Interviewer: What chemical problem does this site on the Bacteroides acyl carrier protein pose for a nanobody?

Designer: Its helices expose hydrophobic side chains beside polar ones and a loop bearing an arginine. A binder has to cover the oily surface while giving partners to the polar groups it takes away from water. Every structure and binding effect discussed here is a computational prediction, not a measurement.

Interviewer: The target sequence is: MERTEVLSKIQEILADAIDNEDLVLSETSSPSSVDDWDSLVHFNMIMELQSEYGVRFGTAEIQGWCCVGDIITSIIAKV

The starting nanobody is: QVQLQESGGGLVQAGGSLRLSCAASGTIISIDPVGWYRQAPGKERELVAGILGDDITAYADSVKGRFTISRDNAKNTVYLQMNSLKPEDTAVYYCAVRARVRGSGGRYPDYWGQGTQVTVSS

A model of the two together, with the target as the first chain:
Amino acid sequence: MERTEVLSKIQEILADAIDNEDLVLSETSSPSSVDDWDSLVHFNMIMELQSEYGVRFGTAEIQGWCCVGDIITSIIAKV
Amino acid sequence: QVQLQESGGGLVQAGGSLRLSCAASGTIISIDPVGWYRQAPGKERELVAGILGDDITAYADSVKGRFTISRDNAKNTVYLQMNSLKPEDTAVYYCAVRARVRGSGGRYPDYWGQGTQVTVSS
């Protein structure tokens, strides 16, 4: 599974959640760098990613994410 | 089979309170994370509150300060305390989980409850 494929999926999920079809993410994107990425959007992203990949993230793992790149790494390690 | 049961809905006057419960039974080993969703007539289902682990919570702006989500791990149950209810809170409320299920081979399927009606009269 390619990191760019996972990035694209995260981008799709966030774009829909914040209602911004023009959203472009990079691996350095984070809640502080993306408008409207609040706690509810973040929670929705977690639920959608767990459904999409059939995985479960731990609480400490989630709290340790600093950016999209960390989320991608978490997903690839579990699939 | 997996059994999620919402309860605690009903008819209440504006300004009132209700406490919804989402209880897991059967083959569900754990419920985490849990989201509470609602669907008003003619509207799409919307996420209103979520809980991850014991203390990571999120709320929609429309319910912040009025709704509180919490968890009782001993009972494998998640609660939604709804205070200061308004007519616009009228909806069917659903809990949804990704759950580890005994015998699932490690898969985490999505489960939804049947829904509980909340009606807030003016």

With each chain numbered sequentially, not by an antibody scheme, where do they meet?

Designer: In CDR1, Ser30 and Asp32 hydrogen-bond to target Arg56, and Pro33 rests on target Phe43 and Met47. Framework Leu47 and CDR2 residues Leu52, Ile56 and Ala58 cover more helical surface. CDR3 reaches target Gln50, Ser51 and Arg56. This design is our reference until another improves on it.

Interviewer: What happens with L52D and I56L in CDR2?

Designer: The pair is predicted to be damaging. In the reference, binder Leu52 lies against target Ile62, and binder Ile56 against target Gln63. The new design has no reliable placement, so I can only infer that a carboxylate is poorly suited to that hydrophobic isoleucine.

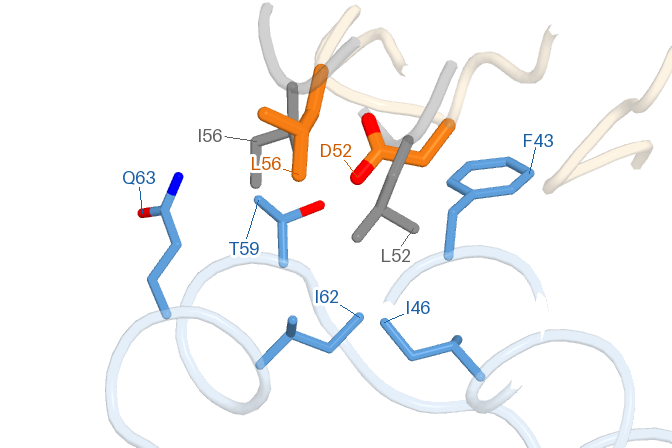
L52D and I56L near target Ile62 and Gln63, with old side chains gray, new ones orange and target residues blue. The close-ups each come from a single predicted structure, whose polar contacts are dashed; a bond that most other predictions lack is treated as absent in the text.

Interviewer: And S30M with I31L in CDR1?

Designer: They are predicted to be tolerated, with no real gain, so the reference stays. Methionine gives up the serine's hydrogen bond to target Arg56, and binder position 31 has no consistent contact either way. The nanobody shifts, losing some contacts while its Arg98 gains a salt bridge to target Glu48, so the effects may cancel.

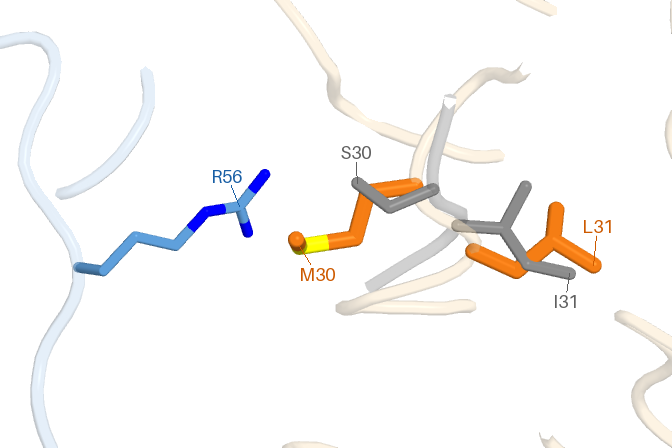
S30M and I31L with target Arg56, the old binder laid onto the new pose.

Interviewer: How do L52F, G53L and I56V fare?

Designer: This CDR2 set is predicted to be damaging. It enlarges the residue touching target Ile62, replaces a glycine that skims target Thr59, and shortens the side chain against target Gln63. Crowding is plausible, but there is no dependable pose to confirm it.

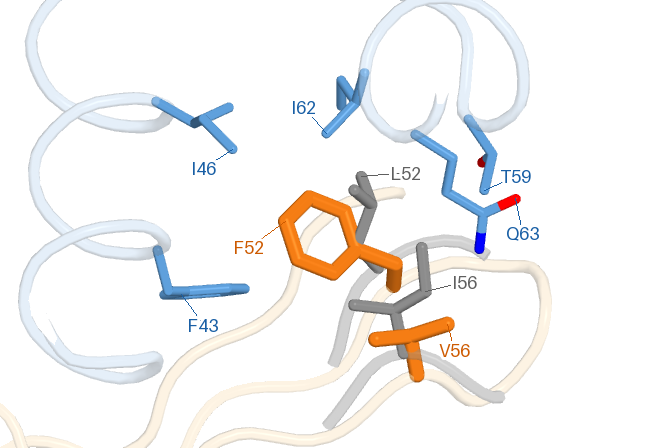
L52F and I56V near target Phe43, Thr59, Ile62 and Gln63.

Interviewer: What about I56L together with Y108W and D110S in CDR3?

Designer: That combination is predicted to be advantageous and becomes the reference. Binder Leu56 now reaches target Thr59 as well as Gln63. Binder Trp108 stays against target Arg56, where a broader aromatic face may suit the flat, positive guanidinium group. Binder Ser110 loses the aspartate's hydrogen bond to target Ser51, and binder Asp61 comes near the like-charged target Asp38. Better packing may outweigh those costs, though no substitution is isolated.

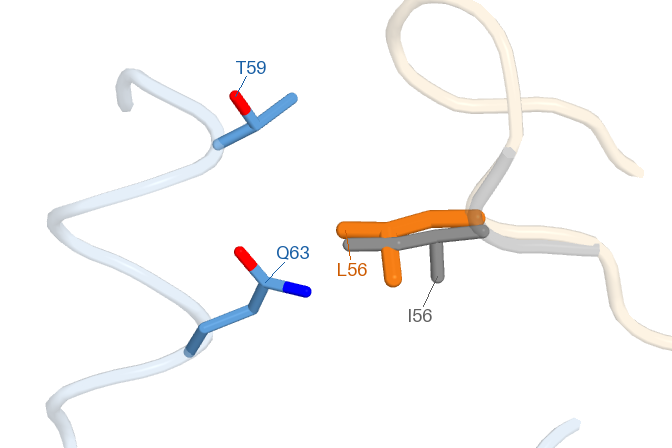
I56L beside target Thr59 and Gln63.

Interviewer: From there, what do V34A in CDR1 and G50Y in CDR2 do?

Designer: They are predicted to be severely damaging. Both original residues only graze target Phe43, and the variant cannot be placed with confidence. A tyrosine ring may need more room than the glycine leaves, while trimming the valine could loosen the nanobody's own packing.

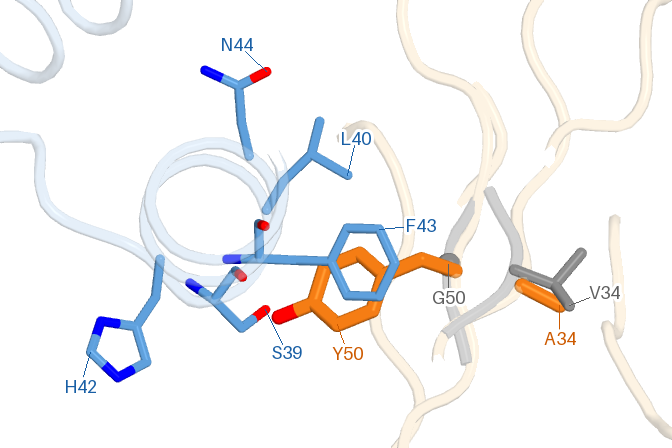
G50Y and V34A laid onto the earlier design's pose, near target Leu40, Phe43 and Asn44.

Interviewer: Suppose G50Y comes with G35W in CDR1.

Designer: This too is predicted to be very damaging. Binder Gly35 and Gly50 both sit at the edge of contact with target Phe43. No trustworthy pose emerges with two large rings there, perhaps because they hold the target helix away.

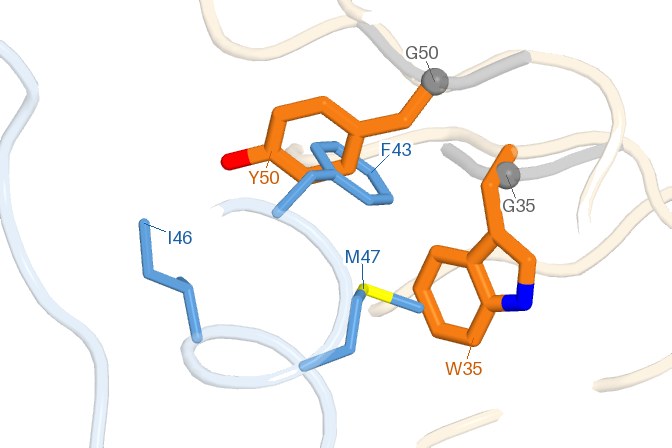
G35W and G50Y laid onto the earlier design's pose, near target Phe43, Ile46 and Met47.

Interviewer: What of L52F, G53A and L56N in CDR2?

Designer: The trio is predicted to be heavily damaging. In the reference, binder Leu52 nestles among target Phe43, Ile46 and Ile62, while binder Leu56 covers target Thr59 and Gln63. A rigid ring and a polar amide may fit those surfaces less well, and alanine adds bulk near target Thr59. The new arrangement is too uncertain to check.

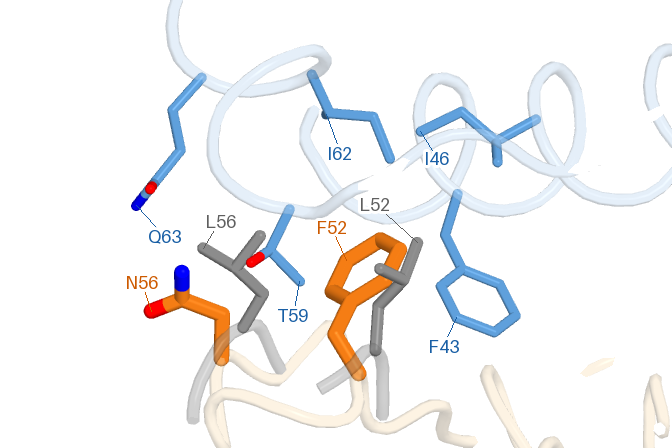
L52F and L56N laid onto the earlier design's pose, near target Phe43, Thr59, Ile62 and Gln63.

Interviewer: How does CDR3 respond to R98N and P109R?

Designer: These are predicted to be strongly advantageous, and both enter the reference. Binder Arg98 lay against target Gln50 and bonded to the backbone of target Val55. The shorter Asn98 rests on target Met47, hydrogen-bonding to its backbone and to target Gln50. Binder Arg109 only brushes target Ser51, where proline had no steady contact.

Hydrogen bonds also appear from binder Asp32 to target Gln50, from binder Tyr37 to target Asn44, and between the backbones of binder Trp108 and target Gly54. A compact amide, the removal of proline's constraint, or both may let the surfaces settle together.

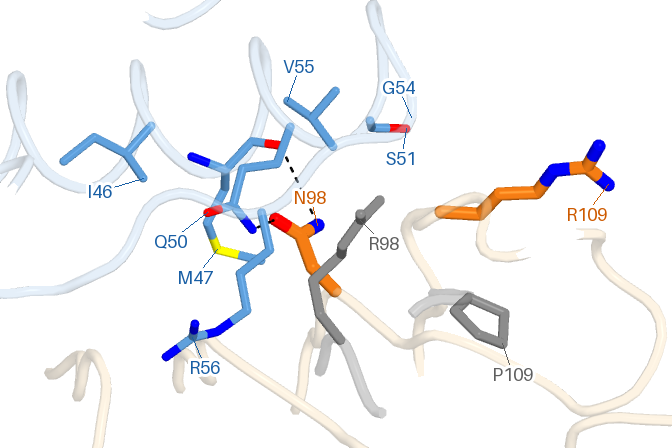
R98N and P109R with target Met47, Gln50, Ser51 and Val55.

Interviewer: What follows from G50A and S110V?

Designer: Together they are predicted to be highly damaging. In this reference, binder Ser110 hydrogen-bonds to target Ser51 through both backbone and side chain, whereas valine merely leans on it. Binder Ala50 gains contact with target Phe43, but the pose shifts and binder Asn98 loses its hold on target Met47. The added packing apparently cannot repay the lost hydrogen bonds.

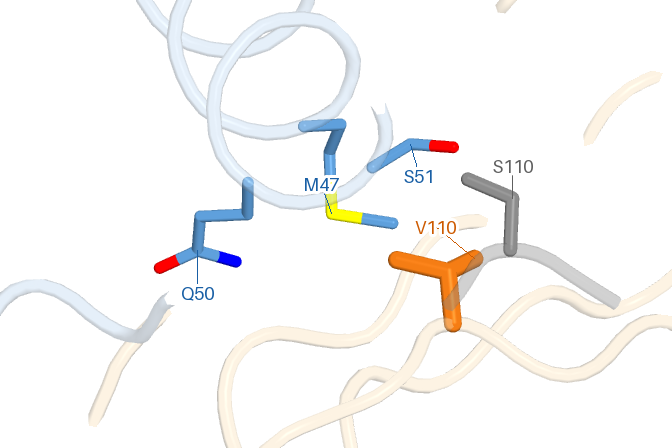
S110V near target Met47, Gln50 and Ser51.

Interviewer: And V34Y in CDR1 with R100L in CDR3?

Designer: The pair is predicted to be advantageous and is carried forward as the reference. Direct contacts do not explain it: binder Tyr34 grazes target Phe43 as valine did, and neither residue at binder position 100 touches the target steadily. The effect may be indirect. Binder Leu47, Leu52 and Leu56 gain contacts with target Asn44, Thr59 and Phe43 respectively, although Leu52 leaves target Ile46.

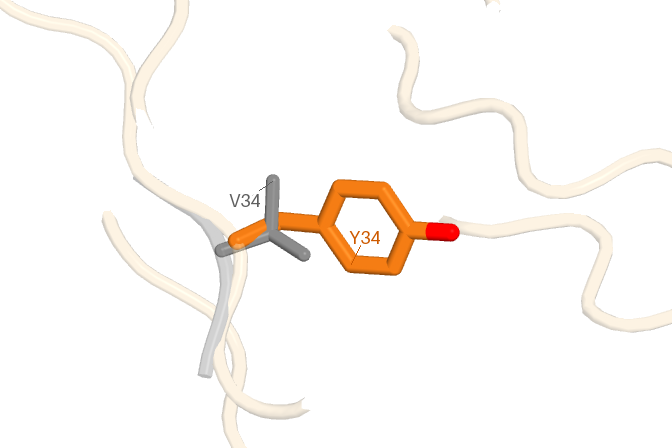
V34Y, with no target residue close enough to be drawn.

Interviewer: What about G35N, Y59N and A96L, one in each CDR?

Designer: They are predicted to be severely damaging. Binder Asn35 and Leu96 now press on target Met47, which their predecessors hardly reached, while binder position 59 stays marginal to target Leu40. But binder Asn98 loses its packing on that methionine, and binder Leu47 and Leu56 lose target Phe43. The new bulk seems to displace more useful contacts.

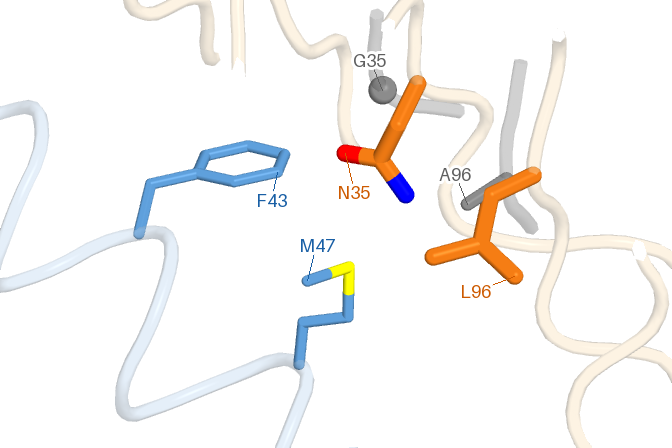
G35N and A96L beside target Phe43 and Met47.

Interviewer: How does the design with P33K and G50W compare?

Designer: Those substitutions are predicted to be very damaging, and no convincing pose remains. Binder Pro33 covered target Phe43 and Met47, so lysine would bring a charge to an oily patch. Tryptophan in place of binder Gly50 could also crowd the same phenylalanine.

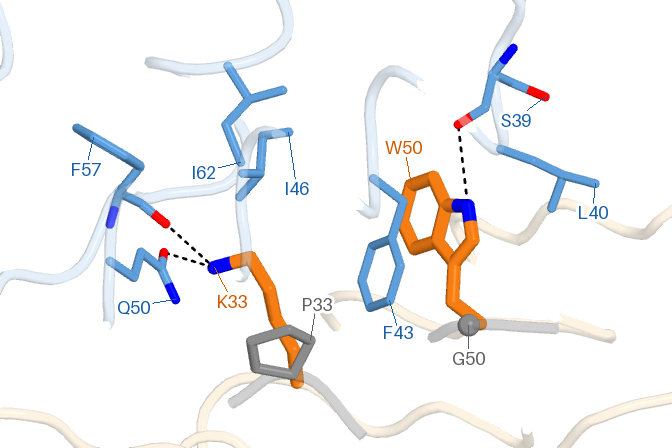
P33K and G50W near target Leu40, Phe43, Ile46 and Gln50.

Interviewer: What do I51V in CDR2 and W108D in CDR3 bring?

Designer: A change that is predicted to be damaging. Binder Asp108 keeps the backbone bond and contacts along target Gly54 to Arg56, and adds a salt bridge to that arginine. However, binder Asp32 loses its own bridge to it, so the charge pairing is only exchanged. Binder position 51 stays peripheral, while binder Leu52 and Leu56 both lose target Phe43, which may outweigh new CDR1 hydrogen bonds.

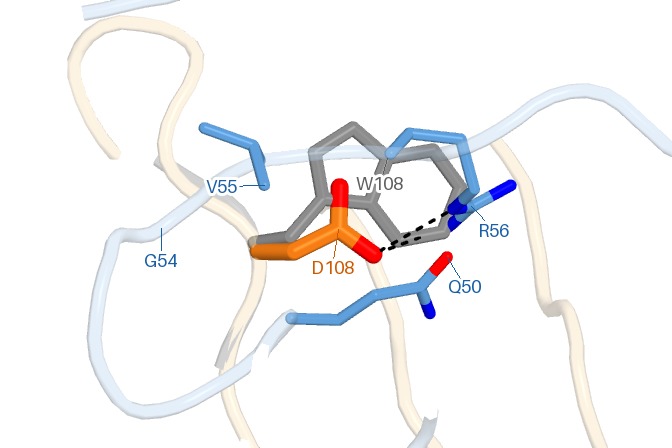
W108D alongside target Gly54, Val55 and Arg56.

Interviewer: And I51L, Y59V and R107A?

Designer: This set is also predicted to be damaging. In CDR3, Arg107 lay against target Gly54, which alanine scarcely reaches. The two CDR2 positions remain on the fringe, but binder Leu56 loses target Phe43, even as binder Leu52 regains target Ile46. Either loss could contribute.

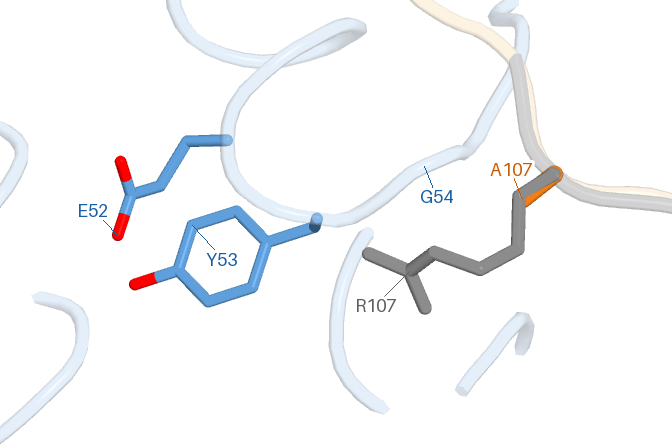
R107A near target Glu52, Tyr53 and Gly54.

Interviewer: Where do G50L, A96G and S110D lead?

Designer: They are predicted to be strongly damaging. Binder Leu50 meets target Phe43 and Met47, but the nanobody moves and its Pro33 comes off that phenylalanine. Binder Gly96 and Asp110 have no stable contacts, so the serine's bonds to target Ser51 are gone. Filling the space at binder position 50 again appears to disturb the fit.

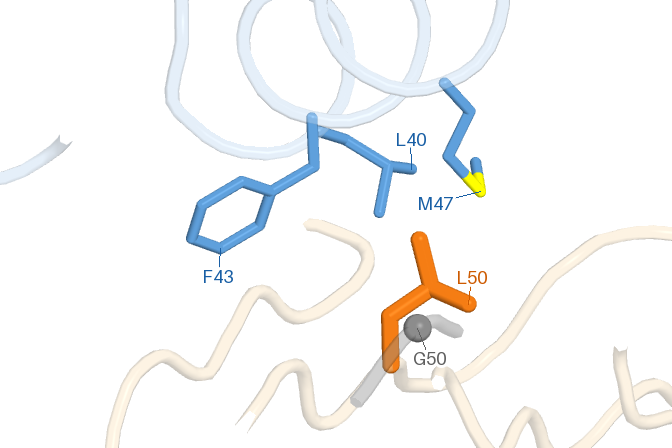
G50L with target Leu40, Phe43 and Met47.

Interviewer: What happens with two valines, L56V and N98V?

Designer: The exchange is predicted to be damaging. Binder Val56 keeps target Thr59 but falls short of target Phe43 and Gln63. Binder Val98 touches target Gln50 without the asparagine's hydrogen bonds to it and to target Met47. Reach probably matters at one position and an amide at the other.

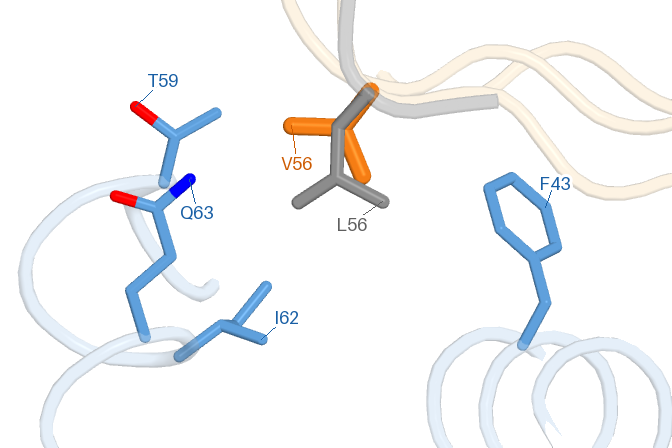
L56V near target Phe43, Thr59 and Gln63.

Interviewer: How about P33I with I51S?

Designer: That pairing is predicted to be highly damaging. Binder Ile33 still covers target Phe43 and Met47, and binder position 51 remains marginal, so their contacts explain little. Elsewhere, binder Asp32 swaps its backbone bond to target Gln50 for a side-chain one, and binder Leu52 and Leu56 lose target Thr59 and Phe43 respectively. The original residues may help shape the loops.

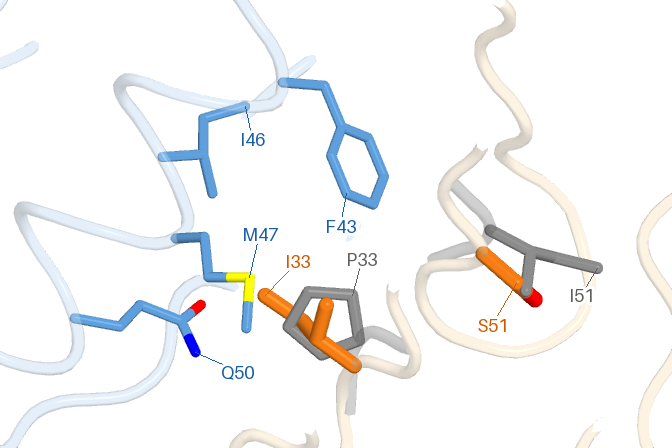
P33I and I51S with target Phe43, Met47 and Gln50.

Interviewer: And D32T with Y59R?

Designer: These are predicted to be damaging, so the reference stands. Binder Thr32 keeps the backbone bond to target Gln50 and still touches target Arg56, but a neutral side chain cannot form the salt bridge. Binder Arg59, like the tyrosine, only skims target Leu40. The lost charge pair is a likely cause, though it is not isolated.

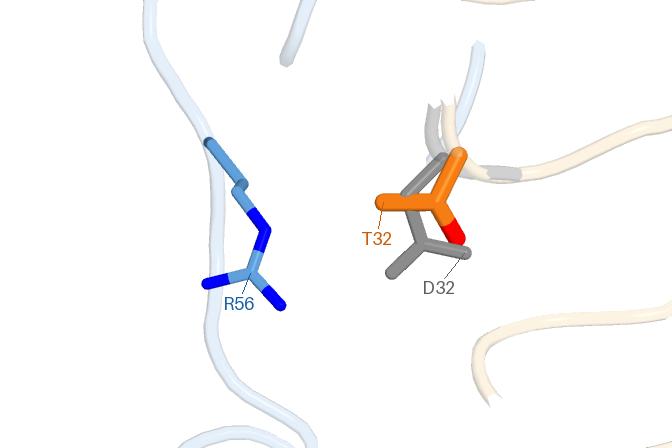
D32T beside target Arg56.

Interviewer: Which design is best overall?

Designer: The one carrying V34Y, I56L, R98N, R100L, Y108W, P109R and D110S. Its predicted binding is far better than the starting design's, and its interface is confidently modelled.

Its sequence is: QVQLQESGGGLVQAGGSLRLSCAASGTIISIDPYGWYRQAPGKERELVAGILGDDLTAYADSVKGRFTISRDNAKNTVYLQMNSLKPEDTAVYYCAVNALVRGSGGRWRSYWGQGTQVTVSS

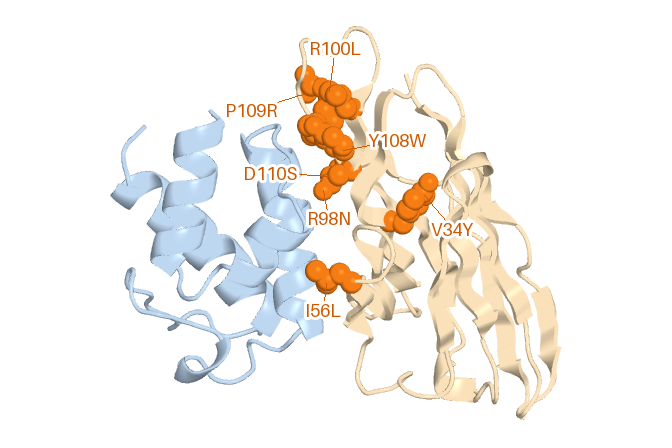
The whole final complex, with the target pale blue, the binder pale orange and side chains that differ from the start as orange spheres.

Interviewer: What does this target want from a binder?

Designer: The predictions favor moderately sized nonpolar side chains around target Phe43, supplied by binder Pro33, Leu47, Leu52, Leu56 and Ala58. Beside them they favor well-placed polar partners: binder Asn98 for target Gln50 and the Met47 backbone, binder Ser110 for target Ser51, and binder Tyr37 for target Asn44. The target loop from Gly54 to Arg56 is best met by an acid at binder position 32, an aromatic ring at 108 and a long side chain at 107.

They disfavor enlarging binder Gly35 or Gly50, putting a charge or an aromatic ring at binder position 52, and shortening binder Leu56, although each lesson comes from combined substitutions. Above all, they favor keeping the hydrophobic cover and its neighboring hydrogen bonds together over gaining a contact that displaces either.